# Editing a nanobody against a phage protein

One arginine on this phage protein met the starting nanobody in two ways, offering its backbone for a hydrogen bond and its side chain for a salt bridge. It sat just before a short strand, near a hydrophobic helical surface.

Target: MAKHITIKVPGKHPQTGELTTFELKGQRMDIDIGGQAVPFLIHGRGIGTSLTHIPSGYRIALLGGWLTARYAIPENKPSRATCAQMAIARLVAQYGSRHLLDRLNCKPVINEMADCAR

Starting nanobody: ELQLVESGGGLVQAGGSLTVSCAASGFIFRIIAMGWSRQAPGKERELVAMINSGGITSYADTVEGRFTISRDNAKNTLYLQMNSLKPEDTAMYYCVAFATPDPSEPFIIYDYWGQGTQVTVSG

Backbone model:
């Protein structure tokens, strides 16, 4: 079941420099961090593939190198979901799940969760 | 502060070549992943090339084989060599830095963008 949704992300207006929001479309994937299912968006393609925290719209990982360059990843090309899990595992290993959750959860919510009824 | 200034855009004939540059300051350039994004009127932004701190490059399918991204860490400068240009490459091209400037949140990757440089391909 593909759960393709559109979310807002914060960014800087390229012509004026003003803070604004942009729309991104991607695949929702919930990832467990410290016992909490945290919703992420896998979006982009090829080198631009990224992992974004849905409630806040902040990008927390660049997945492109994992998907497109064998030098930095396993011999087999891993799935987008596997790359997202590995990226989160790296952050948890580096910062701890509690700290990561606290920082993500304190961000202003820009996206209300889409009902994933699935 | 963090600044990205693109240059080198212009009008070029289809099939031609052009190099755009990005002068960067206000951060430690050599440790930051950099990229080029483009946006044509009425279209979504597209990240077309990325280069990490170790020099590993990746390209969007739409430009692979025609565009080459490179960086000069001594000059804090990012380049995009565009060959075999097509009218559909017409866009505003933005230098992008994927940086974590807030030491209290070192895992959030912010997109920093320059003002852009216009590339117009006629033909």
């Amino acid at each position: 079941m593909a759960k393709h949704i559109t979310i807002k992300v914060p960014g800087k207006h390229p012509q004026t420099g003003e803070l604004t929001t942009f729309e991104l479309k991607g695949q929702r994937m919930d990832i467990d961090i410290g016992g909490q299912a945290v919703p992420f968006l896998i979006h982009g393609r090829g080198i631009g593939t990224s992992l974004t925290h849905i409630p806040s719209g902040y990008r927390i990982a660049l997945l492109g190198g994992w998907l497109t360059a064998r030098y930095a990843i396993p011999e087999n090309k891993p799935s987008r979901a596997t790359c997202a899990q590995m990226a989160i595992a790296r952050l948890v290993a580096q910062y701890g799940s509690r700290h990561l959750l606290d920082r993500l959860n304190c961000k202003p919510v820009i996206n209300e969760m889409a009902d994933c009824a699935r | 502060e963090l600044q990205l200034v693109e240059s080198g855009g212009g009008l070029v004939q289809a099939g031609g070549s052009l190099t755009v540059s990005c002068a960067a300051s206000g951060f430690i350039f050599r440790i930051i992943a950099m990229g080029w994004s483009r946006q044509a009127p009425g279209k979504e932004r597209e990240l077309v090339a990325m280069i990490n701190s170790g020099g590993i490059t990746s390209y969007a399918d739409t430009v692979e084989g025609r565009f080459t991204i490179s960086r000069d860490n001594a000059k804090n400068t990012l380049y995009l060599q565009m060959n075999s240009l097509k009218p559909e490459d017409t866009a505003m091209y933005y230098c992008v830095a994927f940086a974590t400037p807030d030491p209290s949140e070192p895992f959030i990757i912010y997109d920093y963008w320059g003002q852009g440089t216009q590339v117009t391909v006629s033909g």

All structures and changes in binding here were predicted, not measured. Numbering runs sequentially along each chain, without an antibody scheme.

The arginine was target R59, and its partners were I109 and D111 in the binder's CDR3 loop. Each round edited the best design so far, called the reference.

## Round 1

Changing F to S at position 107 and Y to W at position 110, both in CDR3, lost to the reference on predicted affinity. Binder F107 had nestled among target L91, Y95, L100, R103 and L104, while binder Y110 lay against target Y58. The variant could not be placed reliably, but serine would probably leave that hydrophobic patch uncovered.

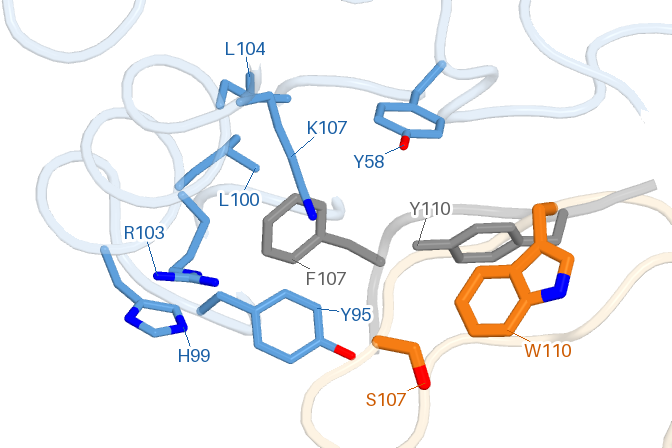
F to S at position 107 and Y to W at position 110 on the earlier pose, old side chains gray, new ones orange, and target residues including Y58 and Y95 blue. Throughout, dashed lines are the polar contacts of just the one model drawn; the discussion ignores those that don't recur across predictions.

## Round 2

The model suggested that I to Q at position 109 with Y to E at position 110 hindered recognition. Besides its backbone bond, binder I109 had packed against target I60 and A61. No dependable pose emerged. Glutamine retains the backbone groups, so lost hydrophobic packing at either position seemed the likelier cause.

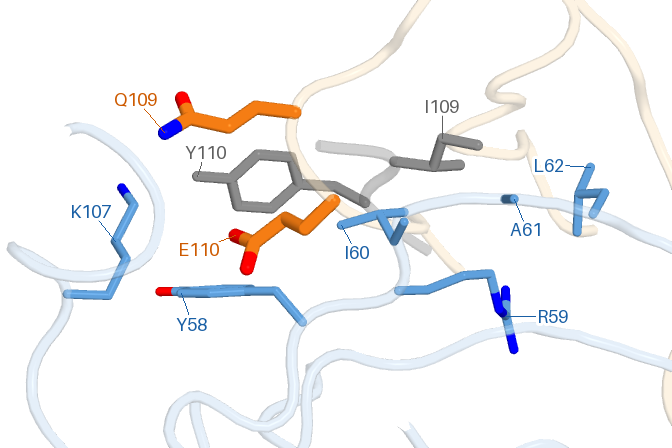
I to Q at position 109 and Y to E at position 110, overlaid on the earlier pose beside target Y58 through L62.

## Round 3

With F to Q at position 107 and I to A at position 108, the nanobody was expected to bind less tightly than the reference. Binder I108 had rested on target Y58, so both edits removed nonpolar contact surface. The new pose was too uncertain to interpret.

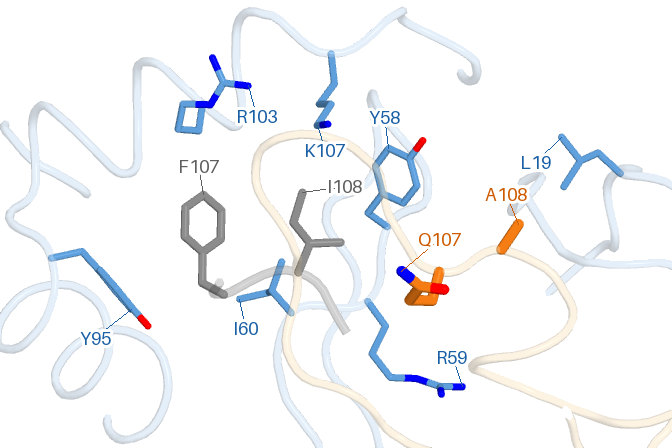
F to Q at position 107 and I to A at position 108, overlaid on the earlier pose near target Y58 and Y95.

## Round 4

Y to L at position 59, in CDR2, with F to Q at position 107 weakened the predicted association. Binder Y59 had only grazed target I47, making the lost phenylalanine the stronger suspect, though no trustworthy pose confirmed this.

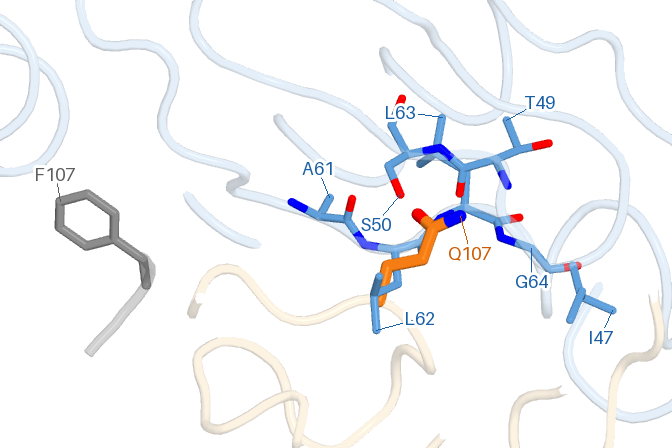
The variant carrying F to Q at position 107, overlaid on the earlier pose with target I47, A61 and L62.

## Round 5

S to F at position 104 with F to Y at position 107 fell behind the reference on computed affinity. Binder S104, in CDR3, had merely brushed target R103. The variant's placement was unresolved; burying tyrosine's hydroxyl may have been costly, or the added phenylalanine may have disturbed the loop.

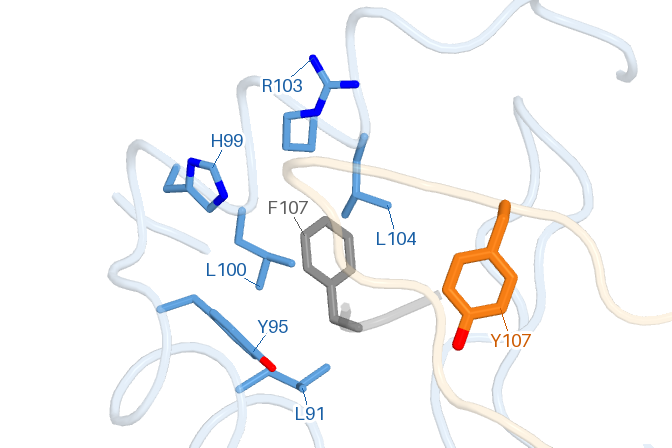
F to Y at position 107, overlaid on the earlier pose among target L91, Y95 and L100.

## Round 6

In the model, E to Y at position 105 with I to S at position 109 impaired recognition. Binder E105, in CDR3, had formed salt bridges with target R103 and K107. There was no reliable new pose, but tyrosine lacks the charge, and serine offers little to target I60 and A61.

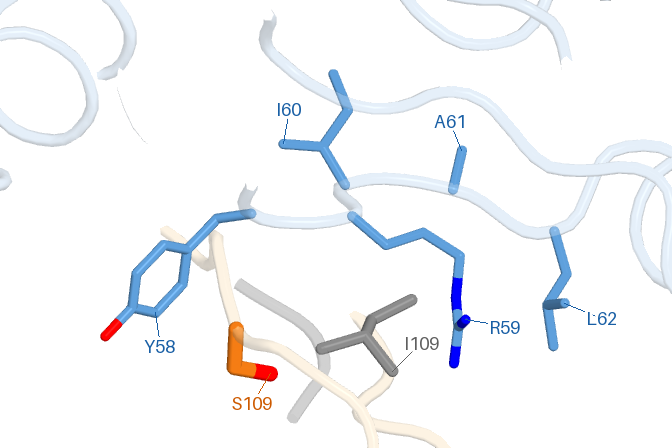
I to S at position 109, beside target R59, I60 and A61.

## Round 7

Y to W at position 59 with I to W at position 108 was predicted to loosen binding. The old side chains had lain near target I47 and against target Y58, respectively. Tryptophan may have been too bulky at either site, although without a settled pose the contacts gave no answer.

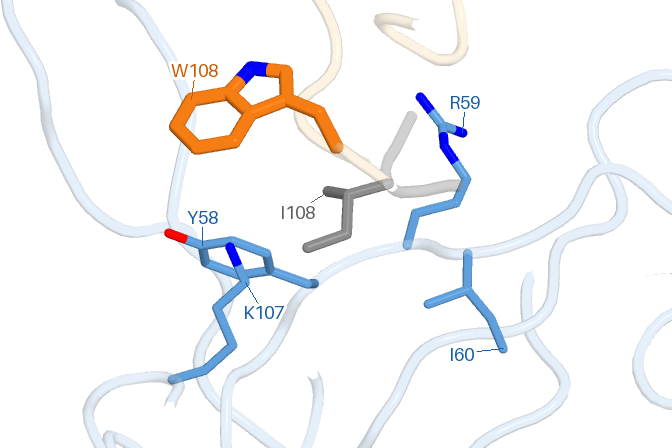
I to W at position 108, near target Y58 and R59.

## Round 8

Relative to the reference, F to T at position 107 with Y to H at position 110 weakened the modelled association. Smaller, more polar residues presumably covered the helical patch and target Y58 less well, though their placement was uncertain. The starting nanobody remained the reference.

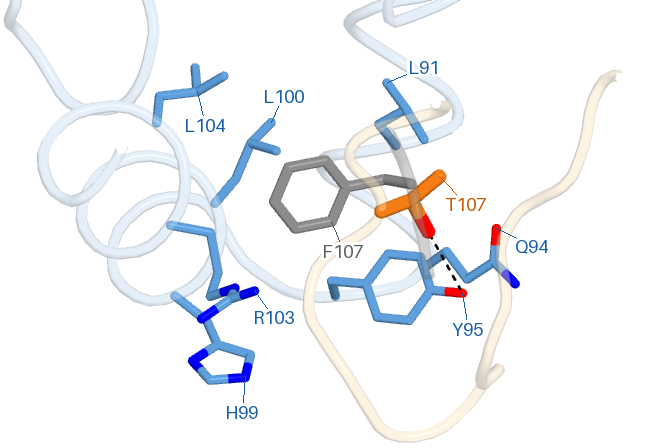
F to T at position 107, among target L91, Y95 and L100.

## Round 9

S to Q at position 58 with E to D at position 105 won on predicted affinity by a wide margin and became the reference. In CDR2, binder S58 had touched target I47; the longer glutamine reached target G65 and hydrogen-bonded to its backbone. Binder D105 kept the salt bridges to target R103 and K107 without glutamate's packing. The new bond, the shorter and less flexible acid, or both could have supplied the gain.

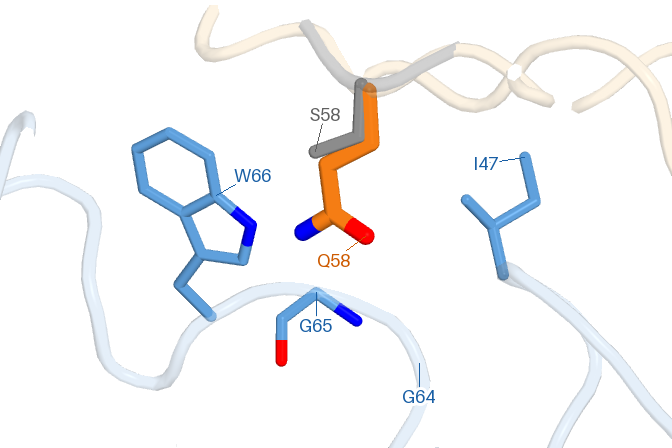
S to Q at position 58 near target I47 and G65, with the old binder laid onto the new pose.

## Round 10

The model indicated that Y to A at position 59 with D to T at position 105 hindered recognition. Binder position 59 still only skimmed target I47. Threonine packed against target R103 and K107 but lost the salt bridges. That loss apparently outweighed new packing by binder M50 on target I47 and W66, and by binder N52 on W66.

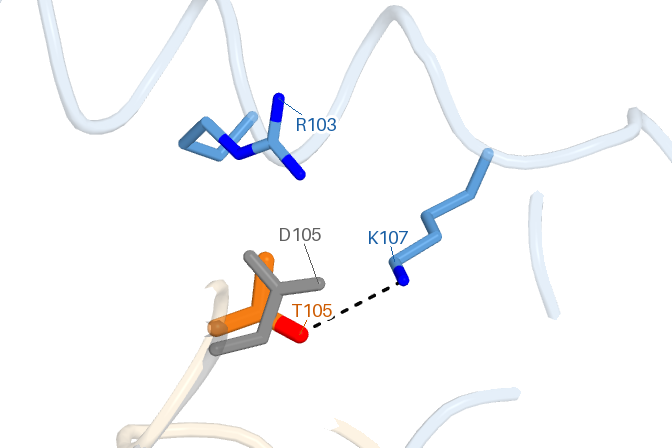
D to T at position 105, beside target R103 and K107.

## Round 11

The variant with D to Y at position 105 and Y to I at position 110 was expected to hold the target less tightly. Isoleucine preserved contact with target Y58, while the new tyrosine leaned on target R103 and K107. Again, packing seemed a poor substitute for charge.

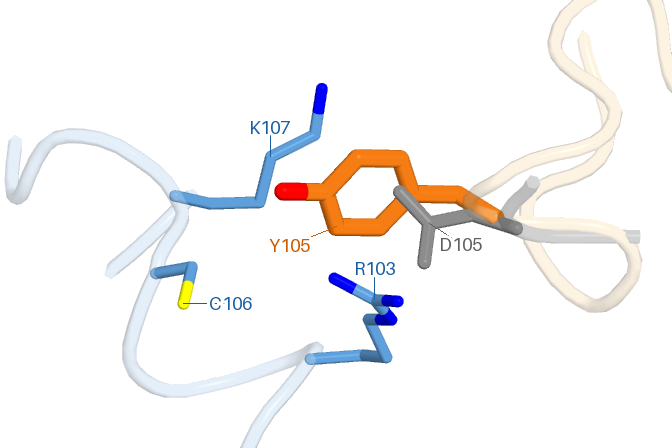
D to Y at position 105, beside target R103, C106 and K107.

## Round 12

G to D at position 54 with D to E at position 105 greatly weakened the predicted association. Binder position 54, in CDR2, made no steady contact before or after, and glutamate kept the salt bridges while packing on target R103. The contacts did not explain so large a drop. Acid length may have mattered, or CDR2 may have needed glycine's flexibility.

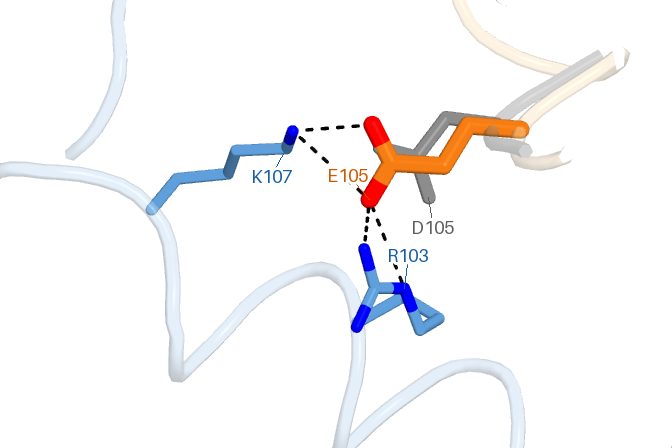
D to E at position 105, beside target R103 and K107.

## Round 13

Q to R at position 58 with S to D at position 104 beat the reference on computed affinity, and both edits were carried forward. Arginine retained the packing and backbone bond at target G65. Binder S104 had by then been hydrogen-bonding to target R103, which aspartate scarcely reached, while binder D105 gained packing on target K107. These small shifts singled out neither edit.

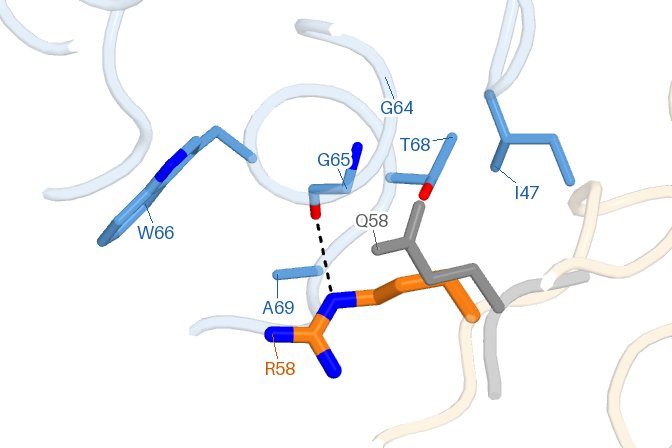
Q to R at position 58, near target I47, G65 and T68.

## Round 14

According to the model, R to D at position 58 with D to E at position 105 hampered recognition. The short aspartate gave up target G65, instead contacting target I47 and hydrogen-bonding to target T68. Glutamate kept the salt bridges, but binder F107 lost a contact with target I60. Either edit could have been responsible.

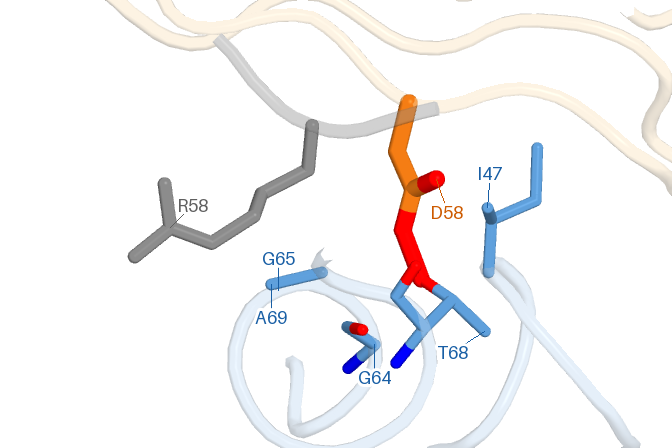
R to D at position 58, near target I47, G65 and T68.

## Round 15

F to Y at position 98 with D to G at position 104 was predicted to tighten binding, giving a new reference. In CDR3, binder F98 had packed on target L62; tyrosine kept that contact and reached target R59, as did the packing of binder I109. Glycine stayed at the fringe of target R103 and may have relaxed the loop. The gain came despite binder D105 and F107 losing packing on target K107 and I60, respectively.

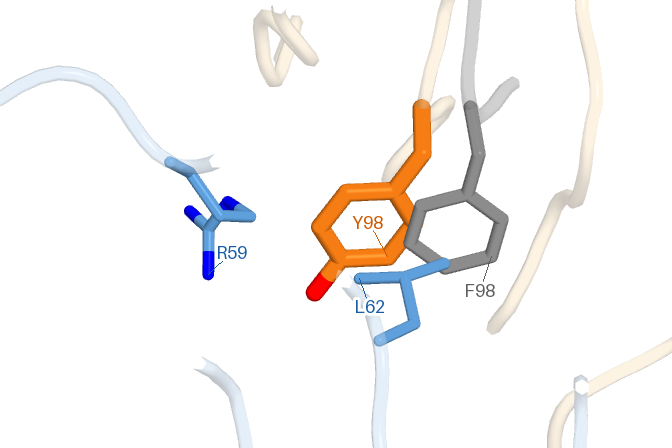
F to Y at position 98, beside target R59 and L62.

## Round 16

N to S at position 52 with I to S at position 56 left the modelled association about the same, so the reference stood. Binder N52 had packed on target W66, and binder I56 had just grazed it. Neither serine kept a steady contact, suggesting that this edge of CDR2 contributed little.

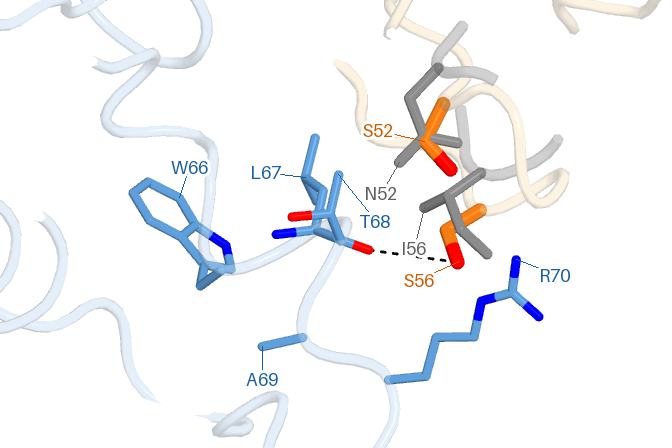
N to S at position 52 and I to S at position 56, near target W66 through R70.

## Round 17

R to L at position 30 with F to W at position 107 lost to the reference on predicted affinity. In CDR1, leucine gave up a glancing contact with target Y95. Tryptophan stayed on the helical patch, adding target I60 and H99 but losing target L104, so the larger ring may have fitted less well.

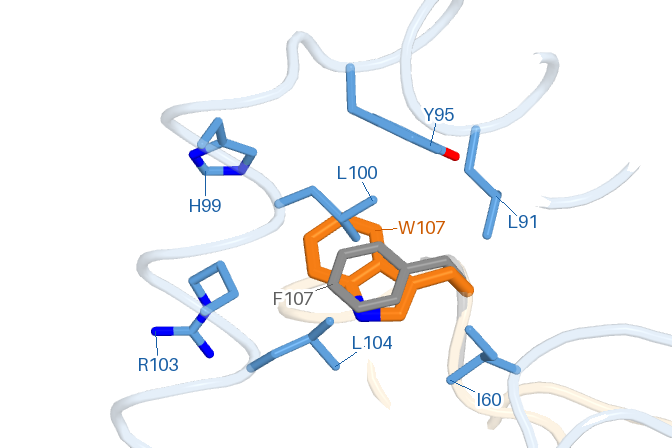
F to W at position 107, among target I60, Y95, H99 and L104.

## What the target wants

The best design came from round 15 and was predicted to bind far better than the start, differing from it by R58, Y98, G104 and D105.

Final nanobody: ELQLVESGGGLVQAGGSLTVSCAASGFIFRIIAMGWSRQAPGKERELVAMINSGGITRYADTVEGRFTISRDNAKNTLYLQMNSLKPEDTAMYYCVAYATPDPGDPFIIYDYWGQGTQVTVSG

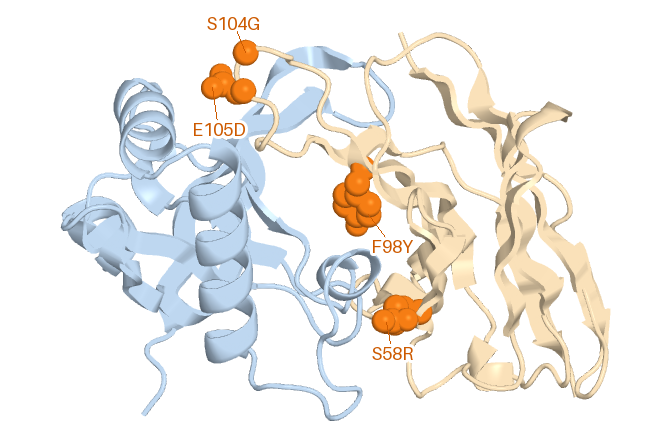
The final complex, with the target pale blue, the binder pale orange and side chains changed from the start as orange spheres.

The predictions favored an interface carried by CDR3. Binder F107 covered the hydrophobic helical patch, and a short acid at position 105 paired with target R103 and K107. Hydrophobic binder residues I108 and I109 lay along target Y58 through A61, while binder Y98 and D111 engaged target R59. In CDR2, the better designs had a long polar side chain at position 58, although the final model placed it against target I47, leaving its bond to target G65 uncertain.

The predictions argued against removing the charge at binder position 105, making position 109 polar, or replacing F107 with anything smaller, more polar or bulkier. Because every edit came paired with another, these preferences remained inferences.